The target is a Bro-N domain-containing protein from Cyanophyceae, possibly just one domain of it. Its site is mostly helical, with hydrophobic side chains set among polar and charged ones. Every structure and outcome here is computed, and none rests on a binding measurement.

Target sequence: MNIQVTPAIEVLNVDCMELKFQGHSLRYAGTAEDLKLVAEDLCLALRLSKTAWIKVPLEFRDLVRVYVGRHLQGLLIPEEVQTVNQNGIDYLMNNSANKRTALQFMKWFYEEALPSIRKKA

Starting minibinder, 77 residues: QESEEEEEERARREREMERELEALLRRLDPDVAEDFRRLVRLAREFGGGNFGIVLQTFIFLARVEVEEEEEEEEEEQ

The predicted pose of the binder on its target:
């Protein structure tokens, strides 16, 4: 018996893409103009506590549902992840004790990350 | 919902931040300062957030660059 399950709802992982900053994986969704970065990924990339995003104002955060390929008995399980928008990214950079990394991130973000996101759109 | 007075005050603060940023950039190596100006233009074009907060970030990091350049000059003297 061949069991193949087609999702009844066409919810795809297409809105959760990946970038790399200094070896750190940064998952994102949206466009260059309306960007959402996974908050925990950004915290690790900036060498902050992975819970540092909790201090980011709520208006700069959004909870995003993703299907990340995790299987429980053959089913994709949606996962809710916190994201930060551009202002949330700025908040974390402004409050980073690791100023050198924050500067390197800012240069990479505007020179490489955002252009790359816009090109793939 | 922001009032007209709050909007005018925000605009005034942003102009003050732009002047502060330019003052910092004039203290940097010209090539580094031009990189910052290009990044500010990119940030404005992408339009992903409150520009006042974006400017605070540029000011913060420009100060880091000024401190780095001044430390290098002291070591070379």
């Amino acid at each position: 018996m061949n069991i193949q399950v087609t999702p009844a709802i066409e919810v795809l992982n297409v809105d959760c893409m990946e970038l790399k900053f200094q070896g750190h994986s940064l998952r994102y969704a949206g466009t260059a103009e309306d960007l959402k970065l996974v908050a925990e990924d950004l915290c690790l990339a900036l060498r902050l506590s992975k819970t540092a995003w909790i201090k980011v104002p709520l208006e700069f955060r959004d909870l995003v549902r993703v299907y990340v390929g995790r299987h429980l008995q053959g089913l994709l399980i949606p996962e809710e992840v916190q994201t930060v928008n551009q202002n949330g990214i700025d908040y974390l950079m402004n409050n980073s004790a690791n100023k050198r990394t924050a500067l390197q991130f800012m240069k990479w973000f505007y020179e490489e990350a955002l252009p790359s996101i816009r090109k793939k759109a | 919902q922001e009032s007209e007075e709050e909007e005018e005050e925000r605009a005034r603060r942003e102009r003050e931040m732009e002047r502060e940023l330019e003052a910092l950039l004039r203290r940097l190596d010209p090539d580094v300062a031009e990189d910052f100006r290009r990044l500010v233009r990119l940030a404005r074009e992408f339009g992903g957030g409150n520009f006042g907060i974006v400017l605070q970030t540029f000011i913060f990091l420009a100060r880091v660059e000024v401190e780095e350049e001044e430390e290098e000059e002291e070591e070379e003297q």

The binder meets the site with its second and third helices and the loop between them. Each candidate carries one or more swaps and is compared with the template, the best design so far.

What does L61E do in the third helix? It brings a large predicted loss. The binder's leucine rests against the target's A102, L103 and M106, whereas the glutamate version has no reliable modelled placement. Burying a charge among those nonpolar groups is probably costly.

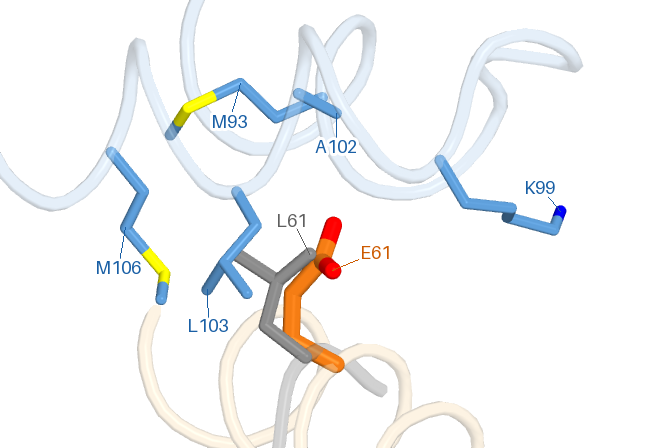
L61E beside the target's A102, L103 and M106, with the old side chain gray, the new one orange and target residues blue. Dashes in these pictures mark polar contacts in a single prediction; the text goes by what most predictions agree on, which may be fewer bonds.

How does L39H/F60E fare? It comes out behind in the prediction. Histidine keeps leucine's contact with the target's K107 and hydrogen-bonds to E111. Glutamate only grazes the target's N94, where phenylalanine lay against N94 and K99. Lost nonpolar contact may outweigh the new bond, though either swap could be responsible.

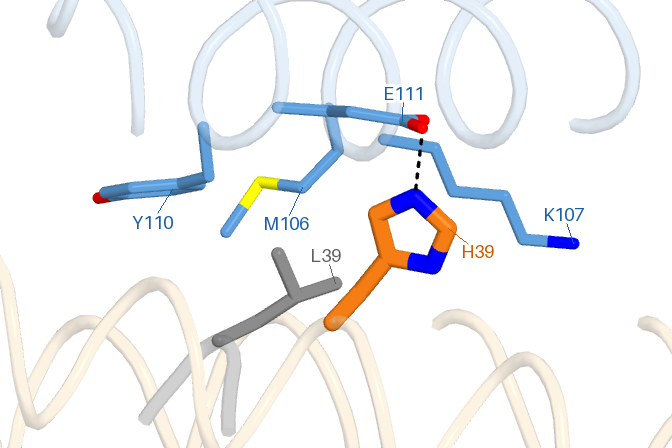
L39H with the target's M106, K107, Y110 and E111.

And D35L/F46Y, both in the second helix? This candidate scores above the template and replaces it. Aspartate had no steady partner, but leucine reaches the target's K107, plausibly along the lysine's hydrocarbon stem. Tyrosine preserves phenylalanine's contacts with the target's A32, L114, P115 and R118. The new contact is suggestive, but the credit belongs to the pair.

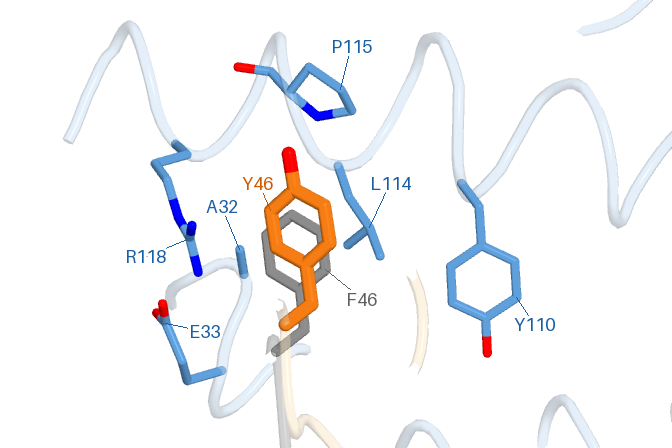
F46Y among the target's A32, L114, P115 and R118.

What about F60I alone? It is a predicted gain and is carried forward. Isoleucine stays against the target's N94 but gives up K99, which the binder's L61 now touches. A smaller hydrophobic side chain may let its neighbours settle more comfortably.

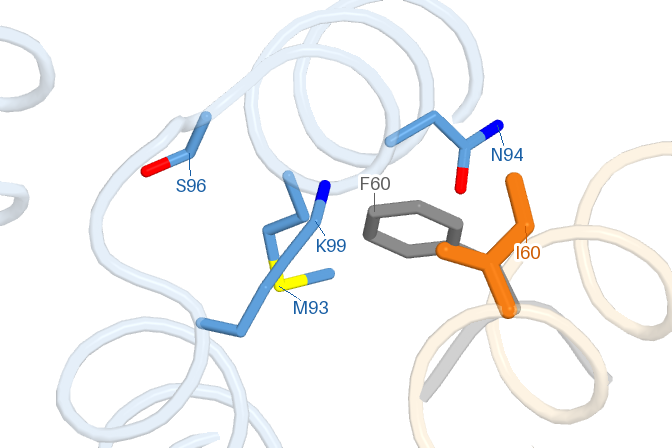
F60I near the target's N94 and K99.

Where does Q56N/F58W land? Far below the template, with no dependable bound model. The binder's Q56 only brushed the target's N94, while its F58 nestled against M106 and Y110. Tryptophan may be too bulky there, although the swaps are not tested separately.

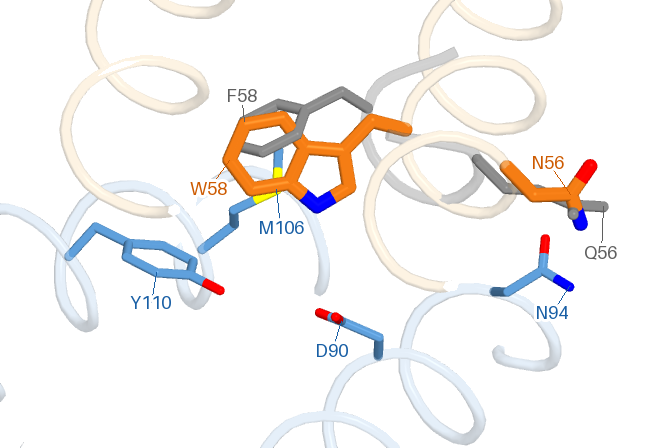
Q56N/F58W with the target's D90, N94, M106 and Y110.

What comes of I53V? It is predicted to diminish binding. Isoleucine touches the target's own F60, along with N87 and D90, and valine retains only D90. The shorter side chain seems to surrender contact without offering a new interaction.

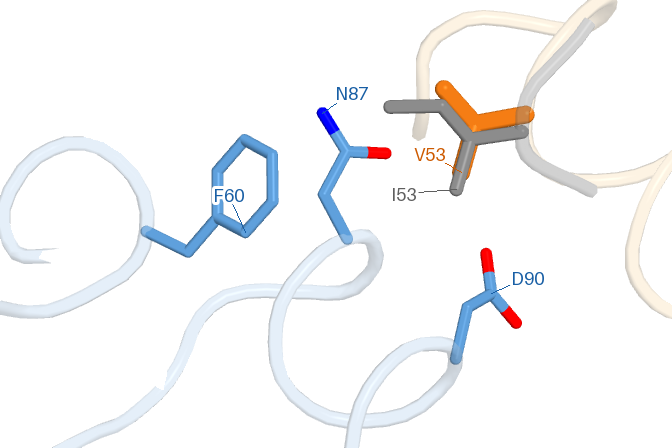
I53V facing the target's F60, N87 and D90.

Does I60M change anything? The prediction is about level, so isoleucine stays. Methionine touches the target's N94 and regains K99. Since phenylalanine reached K99 too, that contact appears not to be what matters at this position.

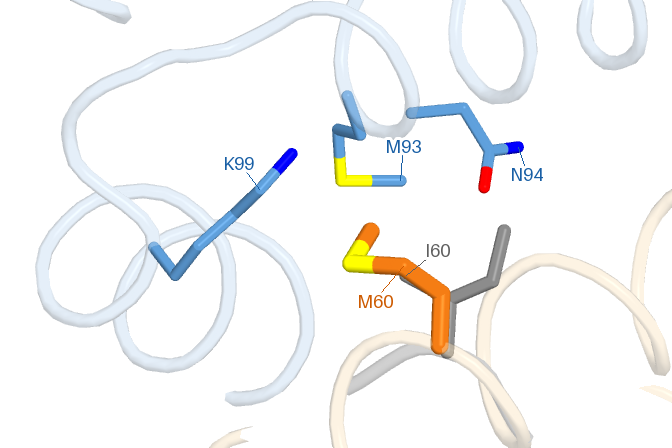
I60M beside the target's M93, N94 and K99.

How does L35I compare? It scores below the template. Both isomers touch the target's K107, but the binder's T57 loses its hydrogen bond to the target's D90. Isoleucine branches nearer the backbone and suits helices less well, which might shift the fit; the local contacts alone don't explain the loss.

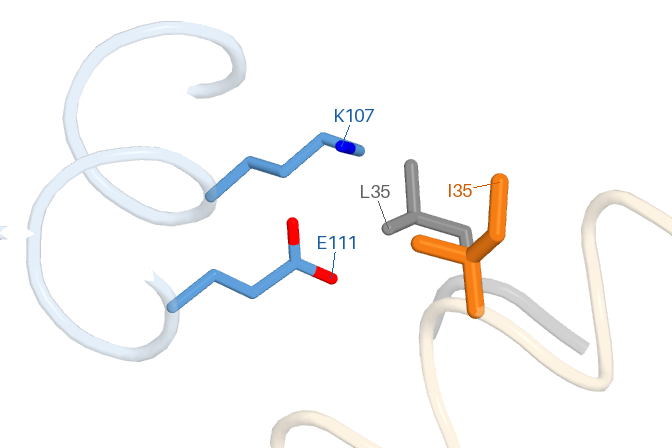
L35I next to the target's K107 and E111.

What happens with L42F? The predicted loss is large. Leucine fits against the target's Y110 and E111, and with phenylalanine the binder's position becomes uncertain. A rigid ring probably needs more room than this spot offers.

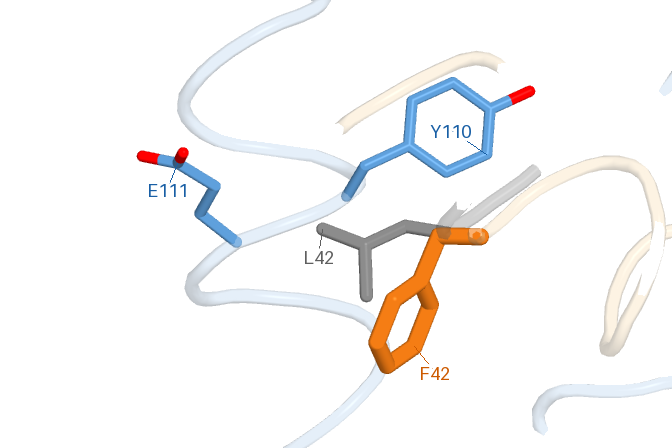
L42F laid onto the template's pose, with the target's Y110 and E111.

And R38K/E65W? This pair comes out far behind in the prediction. Lysine keeps arginine's salt bridge to the target's E111, and tryptophan extends glutamate's contact with the target's L103 to K99 and R100. Elsewhere, the binder's L39, T57 and L61 lose touch with the target's E111, M93 and A102, respectively. Central packing may be disturbed, but neither swap can be singled out.

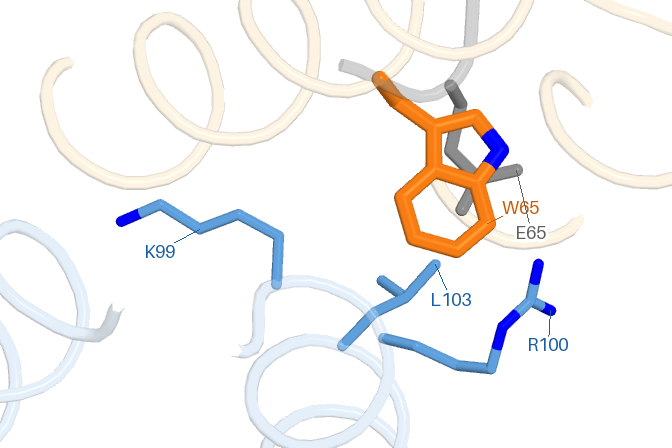
E65W with the target's K99, R100 and L103.

What is the effect of T57E? It is predicted to diminish binding sharply, and no trustworthy complex emerges. Threonine hydrogen-bonds to the target's D90 and N94 while touching M93. Glutamate is longer and would bring a negative charge close to that aspartate, so crowding and repulsion are both plausible.

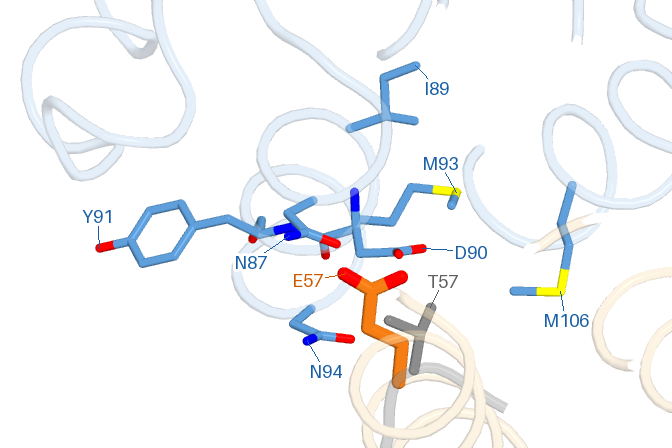
T57E laid onto the template's pose, near the target's D90, M93 and N94.

How does L61K turn out? It scores far below the template. Leucine's contacts with the target's K99, A102, L103 and M106 give way to an unresolved binding arrangement. With both charges faring badly, this patch appears to need a hydrophobic partner.

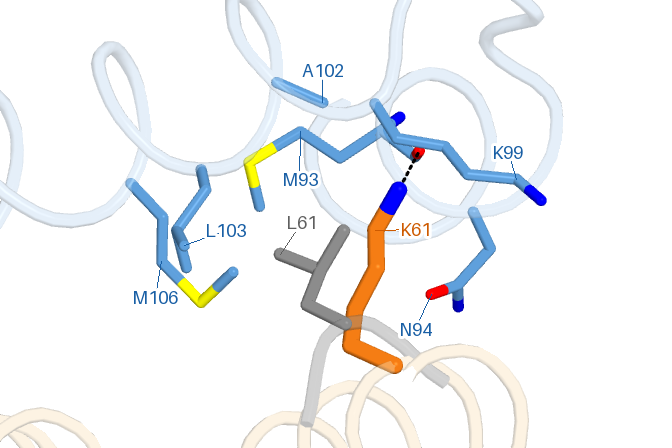
L61K among the target's K99, A102, L103 and M106.

What about L35E/G49R/N50A/V64A together? They bring a large predicted loss, despite a salt bridge from the new glutamate to the target's K107. In the loop, arginine finds no lasting partner, and the backbone hydrogen bond from binder position 50 to the target's N87 disappears. At position 64, alanine still touches the target's K99. The blame cannot be divided among the swaps.

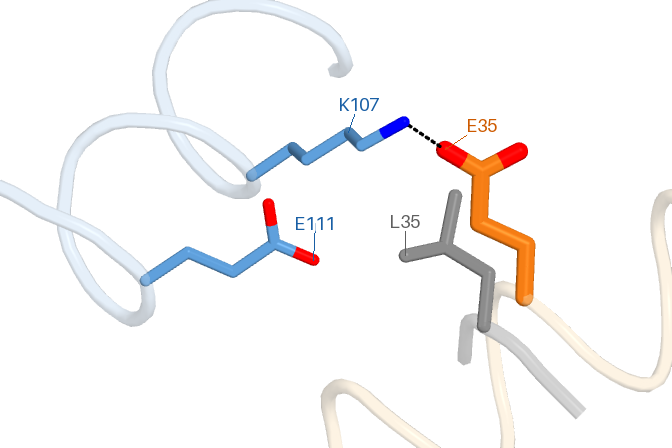
L35E with the target's K107 and E111.

Where does A43Y leave the design? Far behind in the prediction, without a credible docked structure. Alanine's methyl group sits directly against the target's Y110, so a whole aromatic ring probably forces the helices apart.

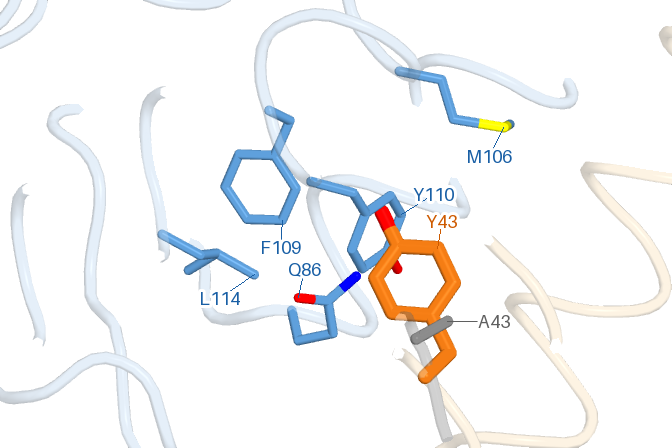
A43Y laid onto the template's pose, near the target's Q86, M106, Y110 and L114.

How does G49R/N50S/I53S/V54A do? It comes out ahead in the prediction and becomes the template. The binder's S50 contacts the target's Q86, while its R49 has no steady partner. Both the binder's S53 and the backbone of its A54 hydrogen-bond to the target's D90. Unlike valine, serine at position 53 offers a polar bond in exchange for isoleucine's reach. Small residues may let the helix approach the aspartate, though no single swap is isolated.

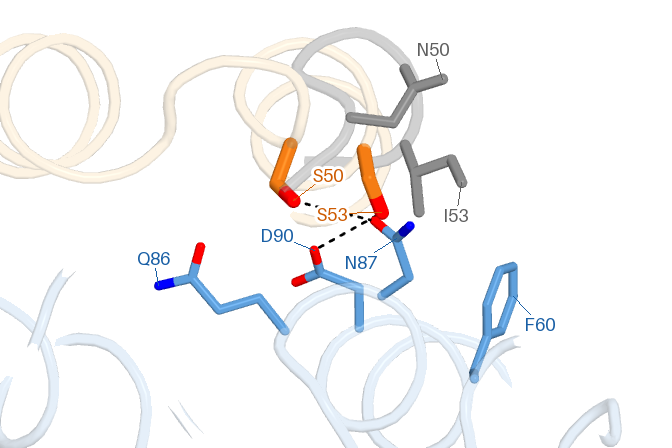
N50S and I53S with the target's F60, Q86, N87 and D90.

What does G47N do at the end of the second helix? It is predicted to boost binding and is kept. Glycine made no steady contact, whereas asparagine lies against the target's Q86 and Y110 and hydrogen-bonds to the tyrosine. Its amide seems to fill a vacant spot with suitable polar chemistry.

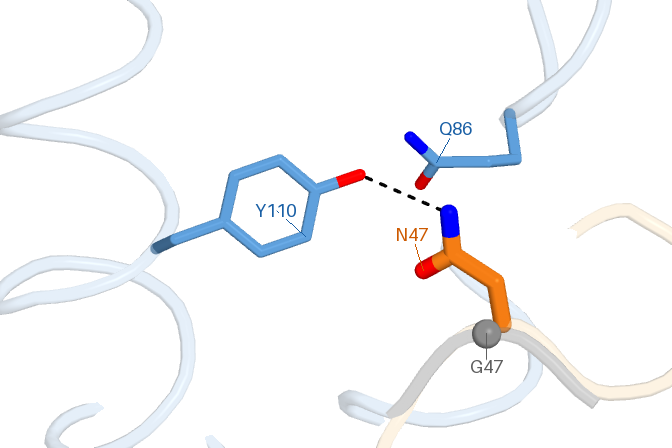
G47N beside the target's Q86 and Y110.

That candidate is the best overall. It carries D35L/F46Y/G47N/G49R/N50S/I53S/V54A/F60I and scores far above the start, with a confidently modelled interface.

Final sequence: QESEEEEEERARREREMERELEALLRRLDPDVAELFRRLVRLAREYNGRSFGSALQTFIILARVEVEEEEEEEEEEQ

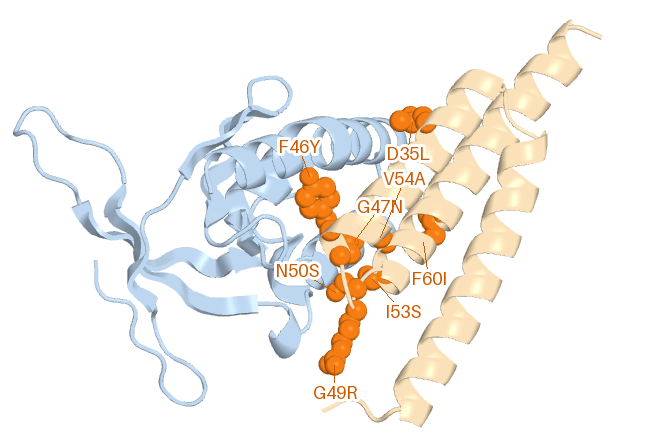
The final complex, with the target pale blue, the binder pale orange and side chains that differ from the start as orange spheres.

So what does this target want? The predictions favor a closely fitted hydrophobic centre: the binder's L39, L42, A43 and F58 around the target's Y110, and its L61 against A102 and L103. On the flanks, they favor leucine over isoleucine at binder position 35, and isoleucine or methionine at 60. An aromatic ring at 46 covers the target's L114, and the binder's R38 and E45 pair with the target's E111 and R118, though none of these is tested alone.

At the polar end, the predictions favor compact hydrogen-bonding residues: the binder's N47 for the target's Y110, S50 for N87, S53 and the A54 backbone for D90, and T57 for D90 and N94. They argue against a charge at binder position 61, glutamate at 57, and aromatic bulk at 42 or 43, with tryptophan at 58 also suspect. An extra salt bridge or a wider contact does not by itself ensure a predicted gain.